A binder facing a helical surface has to solve two chemical problems at once: it must shield greasy side chains from water, and it must find partners for any polar groups it covers along the way. The surface in this case mixed leucines and isoleucines with lysine, asparagine, serine and aspartate. It belonged to a Spo0E family sporulation regulatory protein-aspartic acid phosphatase from Metabacillus, and the binder was a nanobody (VHH) of 123 residues. Every structure and binding outcome described here came from a model, and none was measured.

Target sequence: MNSSISRYSNEKTELINRISSHKNELIAIGLAKGLNHPLTISQSQKLDKLILQYQKLMGMDHETSDQ

Starting nanobody: QVQLVESGGGLVQAGGSLRLSCAASESISNYDVVGWFRQAPGPEREFVATIFTDTGVLYYRNSVKGRFTISRDNAKNTVYLQMNNMKPEDTAVYYCAALKVLLGRRTEFKFYWGQGTQVTVSS

Predicted structure:
């Protein structure tokens, strides 16, 4: 198995897991404090950044990171 | 897009029990959260109990914890709320809801609501 492919696959899996965890945390905060609460907005912005990271990774599917 | 239909509301004496059902027109696993909200006269609609569909984790409003139990039957696309030891302050219109978090440049909450079912607790 190519080590670059294995590392890319691990990075994708880790980011998917982080997105899922942050999404669930955002929902819990939103239910408890309301959608307009500063903590809810802050968590939403963190999730937006993770989504951007994921989109960049998927857009570079055939590029490998050498370091 | 999903249609949600509540049933099981009605009049109950304080200390009594009532079970609500919510039939969904499609798989509830298509949504991030399904559950129950309620609206009494005056206050805003408040969450009561929810299920995170991917993990099965349950959340309850503190005032109903230990008295209400949420559950689901995925094969029937149905969510239930068992309400025990009911109090007059539980009187409200109860709404079934589904929530989808839309991911993209800006995260958005999209709620889908049923028509509501009246629950009245007499003293």

Numbering ran sequentially along each chain and followed no antibody scheme. In the starting model, the binder's Val33 in CDR1, Phe52 in CDR2, and Leu99, Val101 and Phe109 in CDR3 surrounded the target's Ile27. The framework residues Phe37 and Phe47 lay against target Leu31, while the binder's Asp32 formed a salt bridge with target Lys23. Each new design was made from the best one so far, the incumbent, and compared with it. The starting nanobody was the first incumbent.

The first design, p.Leu99Val + p.Val101Glu, was predicted to come out far behind the incumbent. Both of these CDR3 residues had rested on target Ile27, and Val101 had also touched Lys23. The variant gave no reliable binding pose, so its new contacts were unknown. Valine has a shorter reach than leucine, and glutamate, although it might pair with a lysine, is costly to bury beside an isoleucine. Either mutation could have caused the loss.

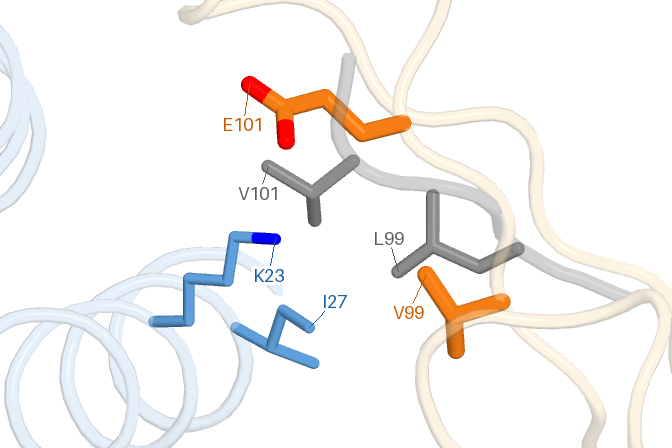
The p.Leu99Val + p.Val101Glu mutations beside target Lys23 and Ile27, with old side chains in gray, new ones in orange and target residues in blue. Here and below, any dashes link polar atoms that lie close in one sampled model; only those that persist from model to model count as bonds in the text.

The p.Phe109Leu variant was expected to bind the target less tightly than the incumbent. In CDR3, Phe109 had spanned the target's Leu26, Ile27 and Leu35, and with leucine in its place the model could not position the binder confidently. Since both residues are hydrophobic, this single mutation suggested that the size or flat shape of the ring mattered too.

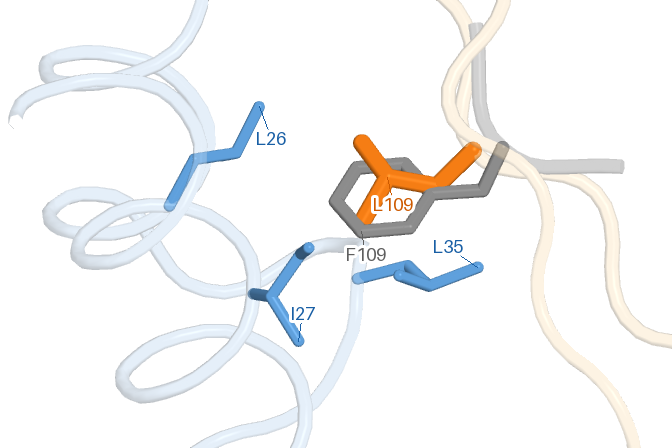
The p.Phe109Leu mutation with target Leu26, Ile27 and Leu35.

The mutations p.Thr50Met + p.Arg105Asp left the nanobody a weaker predicted binder. Methionine at CDR2 position 50 lay against target Leu31, as threonine had, and CDR3 position 105 only grazed target Asp48 before and after. These contacts did not explain the decline. Placing one aspartate near another may have introduced repulsion, but the longer methionine could also have been responsible.

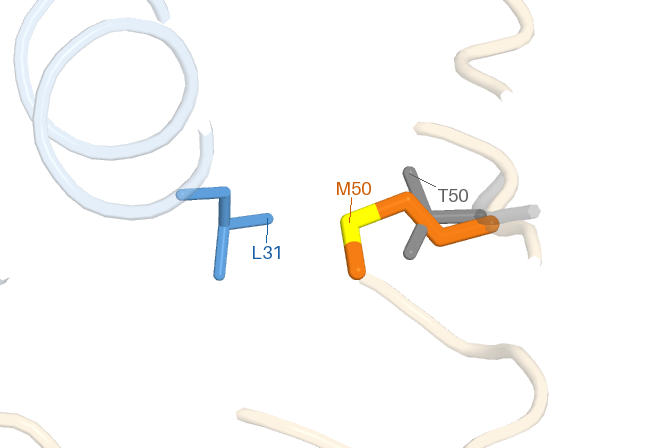
The p.Thr50Met mutation next to target Leu31.

With p.Ile28Thr, the design was computed to come out ahead of the incumbent. Neither isoleucine nor threonine at this CDR1 position made steady contact with the target, so the interface offered no explanation. A more polar residue may have suited the loop itself. The mutation was carried forward, and this design became the incumbent.

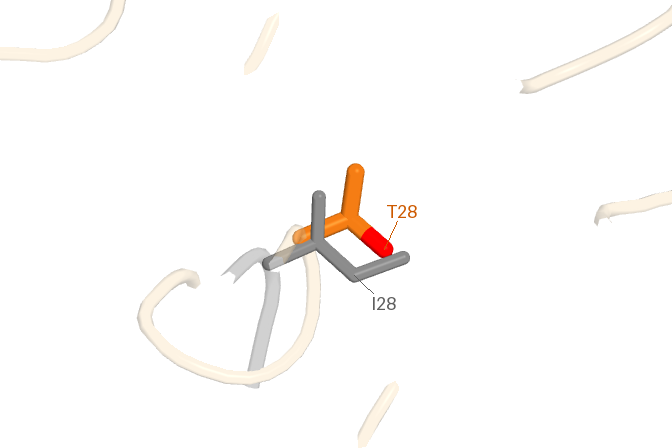
The p.Ile28Thr mutation, with no target residue near enough to be drawn.

The p.Phe52Leu + p.Thr107Arg variant was predicted to bind far less tightly than the incumbent. The binder's Phe52 had covered target Asn24, Ile27 and Ala28. Its Thr107, in CDR3, had leaned on target Leu47 and hydrogen-bonded to Asp48 through both backbone and side chain. No dependable pose emerged for the variant. Arginine might seem a natural partner for Asp48, but it is much longer than threonine and may not have fitted. The simultaneous loss of the aromatic ring made it impossible to assign blame.

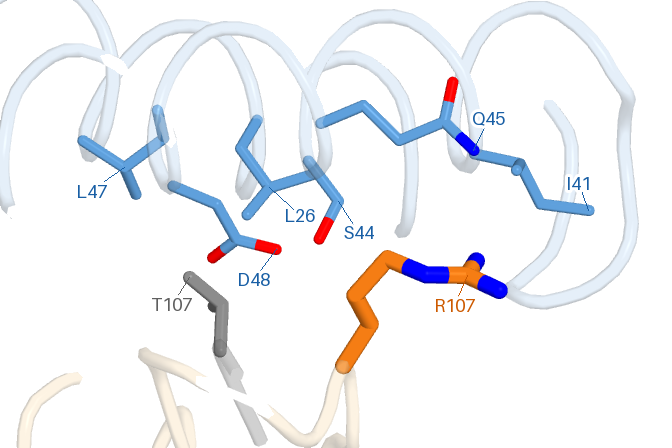
The p.Thr107Arg mutation among target residues including Ser44, Leu47 and Asp48.

On its own, p.Phe52His made the nanobody a weaker binder in the model. Histidine still touched target Asn24 and Ile27 but no longer reached Ala28. Elsewhere, the binder's Asp54 lost its hydrogen bond to Asn24, and Leu99 came away from Ile27. The smaller, more polar ring seemed to sit less well on the helix, loosening neighboring contacts as a result.

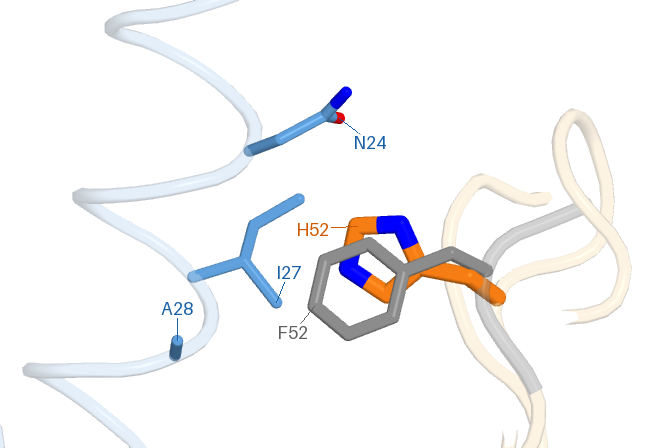
The p.Phe52His mutation with target Asn24, Ile27 and Ala28.

Next came p.Phe52Tyr + p.Glu108Arg, which was predicted to finish behind the incumbent. Tyrosine kept the packing on target Asn24 and Ile27 and added hydrogen bonds to the backbone of Asn24 and Ala28. However, the binder's Thr50 lost contact with target Leu31, and its Tyr59 with Ala28. CDR3 position 108 had no steady partner in either form. Accommodating the hydroxyl may have displaced nearby packing, although the charge reversal could not be excluded as a cause. Extra hydrogen bonds had not guaranteed a better design.

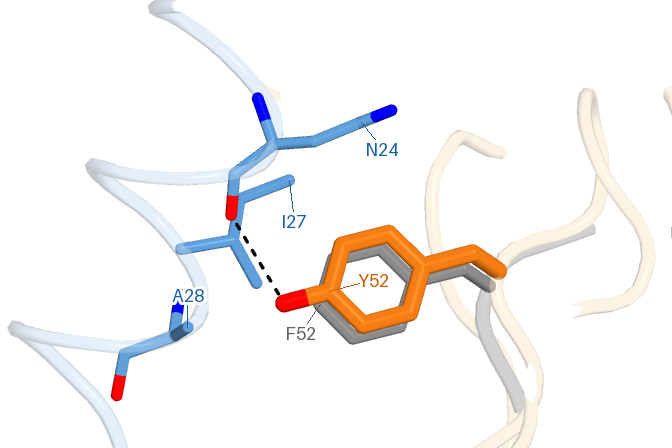
The p.Phe52Tyr mutation with target Asn24, Ile27 and Ala28.

The p.Ser29Asp variant was expected to bind about as well as the incumbent. Neither residue at this CDR1 position engaged the target steadily, so the added charge presumably remained in water, where it cost little and offered little. The incumbent stayed in place.

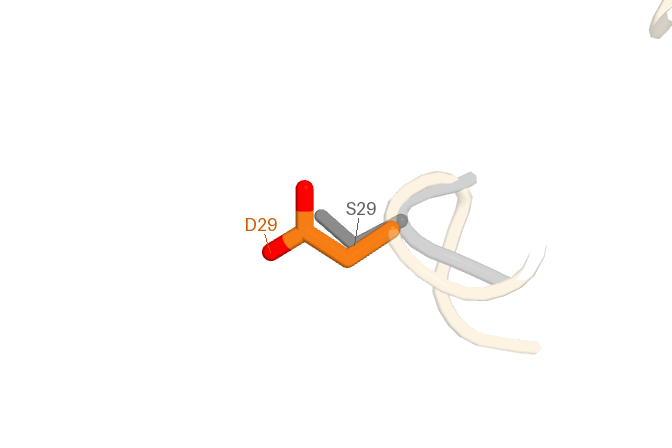
The p.Ser29Asp mutation, with no target residue within drawing range.

The pair p.Leu103Gly + p.Gly104Asp left a much weaker predicted binder. In CDR3, Leu103 had rested against target Leu47 and Ile51, while Gly104 had only brushed Ile51 and Gln55. The variant could not be placed with confidence. One mutation removed a hydrophobic side chain, and the other put a charge near Ile51 while giving up the backbone freedom of glycine. Both were plausible sources of harm.

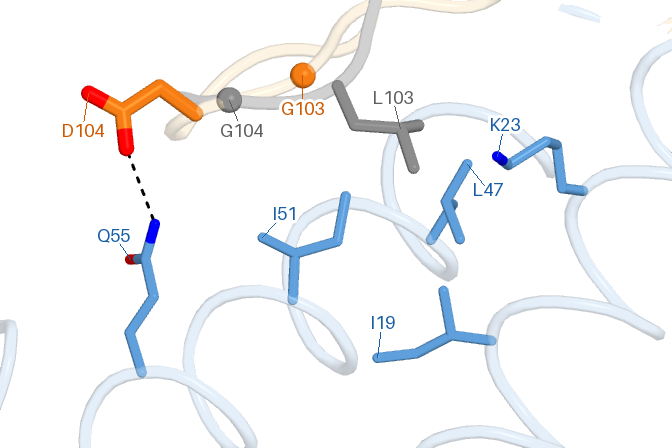
The p.Leu103Gly + p.Gly104Asp mutations near target residues including Leu47, Ile51 and Gln55.

With p.Val33Gly + p.Thr107Pro, the design was predicted to come out ahead of the incumbent. The pose shifted. Glycine gave up the contact that Val33 had made with target Ile27. Proline exchanged threonine's hydrogen bonds to Asp48 and its contact with Leu47 for packing against target Leu26, Leu35 and Ser44. In CDR2, new hydrogen bonds ran from Asp54 to target Ser20, from Thr55 to Asn24, and from Tyr59 to the backbone of Ala28. In return, the binder's Thr50 eased off Leu31, Leu103 left Ile51, and Phe109 left Leu26.

Proline's compact, nonpolar ring plausibly suited the leucines and stiffened the loop, while removing the valine side chain may have allowed the binder to settle differently. Neither mutation was tested alone, so the credit belonged to the pair. Both were carried forward with Thr28 in the new incumbent.

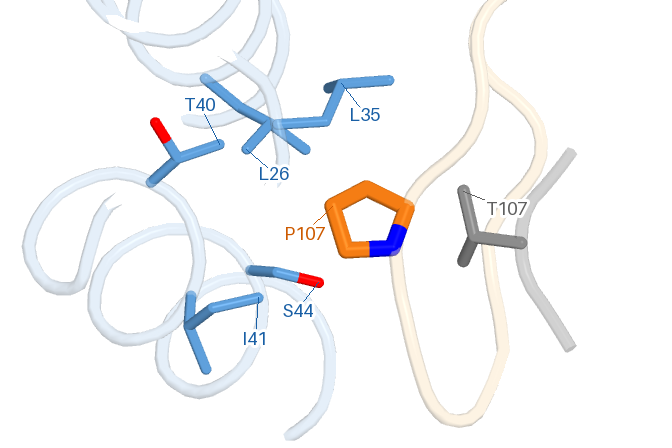
The p.Thr107Pro mutation near target Leu26, Leu35 and Ser44, with the old binder laid onto the new pose.

The p.Leu99Phe + p.Pro107Phe variant was computed to bind far less tightly than the incumbent. Leu99 had touched target Ile27, and Pro107 had nestled against Leu26, Leu35 and Ser44. With phenylalanines at both positions, the model found no convincing pose. One or both rings may have been too bulky, since a hydrophobic side chain helps only where there is room for it.

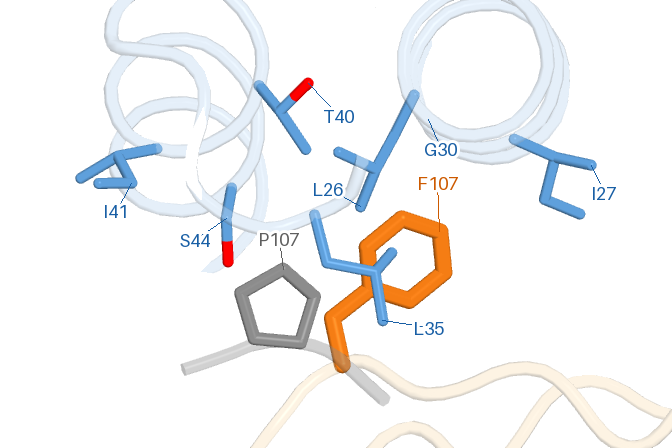
The p.Pro107Phe mutation among target residues including Leu26, Leu35 and Ser44.

The mutations p.Phe52Tyr + p.Leu103Pro left the nanobody a weaker binder by prediction. Tyrosine again hydrogen-bonded to the backbone of target Asn24 and packed against Asn24 and Ile27, without phenylalanine's packing on Ala28. Proline kept leucine's contact with target Leu47, and the backbone of the binder's Gly104 gained a hydrogen bond to Ser44. Tyrosine had now appeared in two losing designs, which pointed toward a preference for phenylalanine, although a second mutation accompanied it each time.

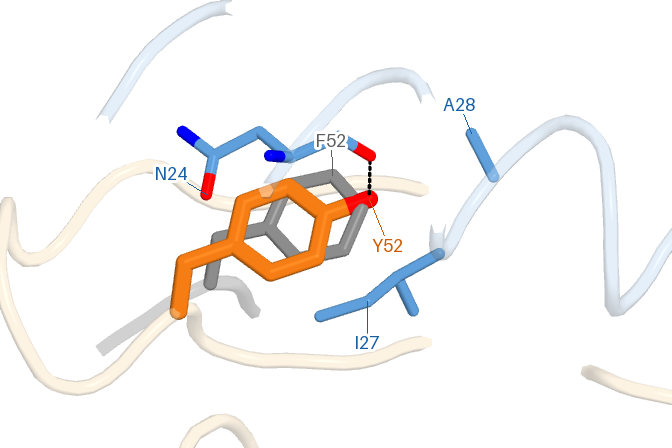
The p.Phe52Tyr mutation beside target Asn24, Ile27 and Ala28.

The design p.Asp54Asn + p.Phe109Leu was expected to fall far behind the incumbent. Asp54 had hydrogen-bonded to target Ser20 and Asn24, whereas asparagine merely skimmed Ser20. In the shifted pose, Phe109 had covered target Ile27, Gly30, Leu31 and Leu35, but leucine reached only Ile27 and Leu35. The binder's Tyr59 also lost its hydrogen bond to Ala28, and Pro107 lost contact with Leu35. Leucine had already been unfavorable by itself in the earlier pose, and replacing a charged hydrogen-bond acceptor with a neutral amide may have compounded the damage.

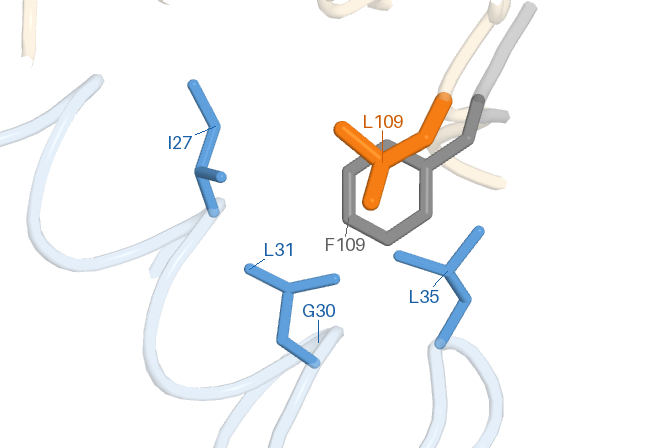
The p.Phe109Leu mutation with target Ile27, Gly30, Leu31 and Leu35.

The p.Asn30Ser + p.Pro107Thr variant was predicted to bind less tightly than the incumbent. CDR1 position 30 had no steady target contact either way. The restored threonine hydrogen-bonded to target Ser44 but lacked proline's packing against Leu26 and Leu35, and the binder's Val101 lost touch with Lys23. This supported a useful role for proline, though an indirect effect of Ser30 remained possible.

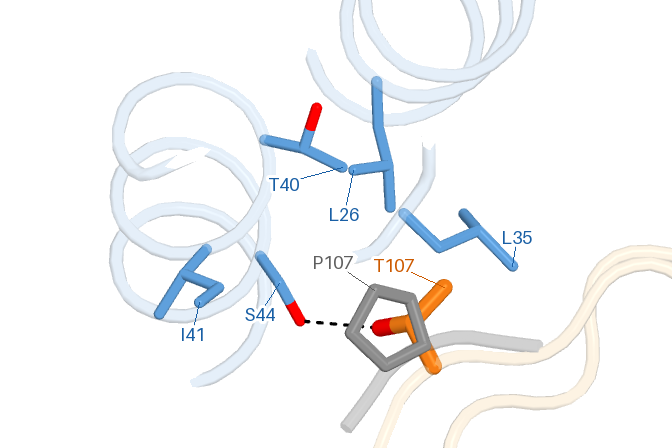
The p.Pro107Thr mutation near target Leu26, Leu35 and Ser44.

Together, p.Thr50Ala + p.Val57Thr made the nanobody a much weaker binder in the model. These CDR2 residues had made only glancing contacts, Thr50 with target Leu31 and Val57 with Asn24, and neither replacement held a steady one. The binder's Val101 again parted from Lys23. Such modest changes hardly explained so large a drop. One or both original residues may have helped to support the shape of the binding face.

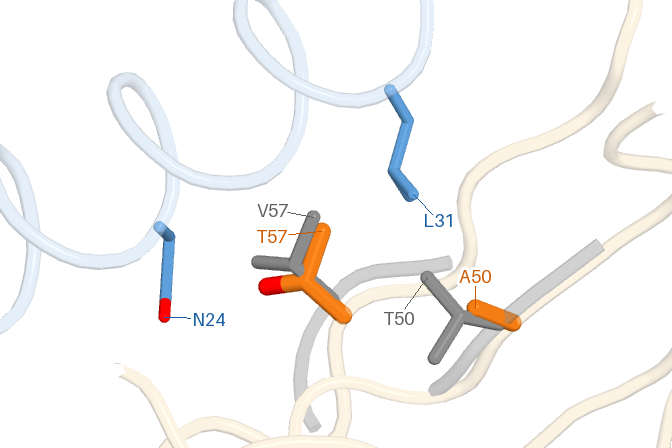
The p.Thr50Ala + p.Val57Thr mutations with target Asn24 and Leu31.

With p.Tyr31Phe + p.Glu108Arg, the design was predicted to come out about level with the incumbent. CDR1 position 31 remained without a steady partner, and position 108 only brushed target Leu35 with either charge. The binder's Thr55 gained packing against Ser20, to no evident benefit, and the incumbent stood. The apparent tolerance of Arg108 hinted that Tyr52 had caused the earlier loss when the two were paired, although the pose had since changed.

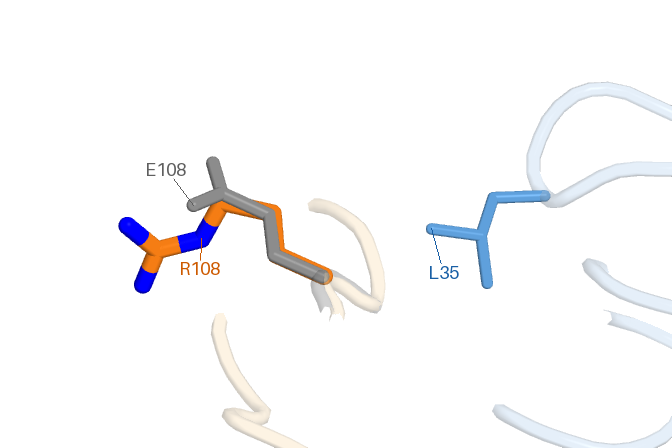
The p.Glu108Arg mutation beside target Leu35.

The best design overall was therefore p.Ile28Thr + p.Val33Gly + p.Thr107Pro. It was predicted to bind far better than the starting nanobody, though its modelled interface was only moderately confident.

Final nanobody: QVQLVESGGGLVQAGGSLRLSCAASESTSNYDGVGWFRQAPGPEREFVATIFTDTGVLYYRNSVKGRFTISRDNAKNTVYLQMNNMKPEDTAVYYCAALKVLLGRRPEFKFYWGQGTQVTVSS

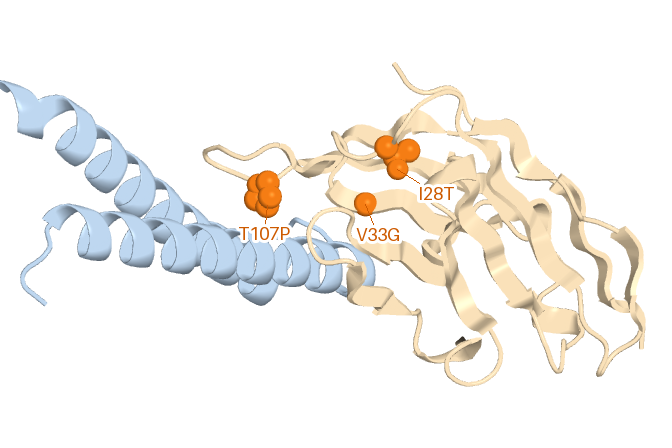
The whole final complex, with the target in pale blue, the binder in pale orange and the side chains that differ from the start as orange spheres.

For this target, the predictions favored closely fitted nonpolar cover over Leu26, Ile27, Ala28, Leu31 and Leu35. On the binder, that meant phenylalanine at 52 and 109, aliphatic residues at 99 and 101, and a compact proline at 107 in the company of Gly33. Framework Phe37 and Phe47 covered target Leu31 but were never varied, and Leu103 reached target Leu47. Polar contacts lay around this core: the binder's Asp32 paired with Lys23, Asp54 with Ser20 and Asn24, Thr55 with Asn24, Tyr59 with the Ala28 backbone, and Arg106 with Asn36. Away from the interface, threonine was preferred to isoleucine at 28.

The predictions argued most directly against leucine at 109 and histidine at 52. With less certainty, because the mutations came in pairs, they also discouraged tyrosine at 52, added bulk at 99 or 107, acidic residues at 101, 104 or 105, and disturbance of Thr50, Asp54, Val57 or Leu103. Designs that gained a hydrogen bond while giving up packing around the hydrophobic core tended to fare worse in the model.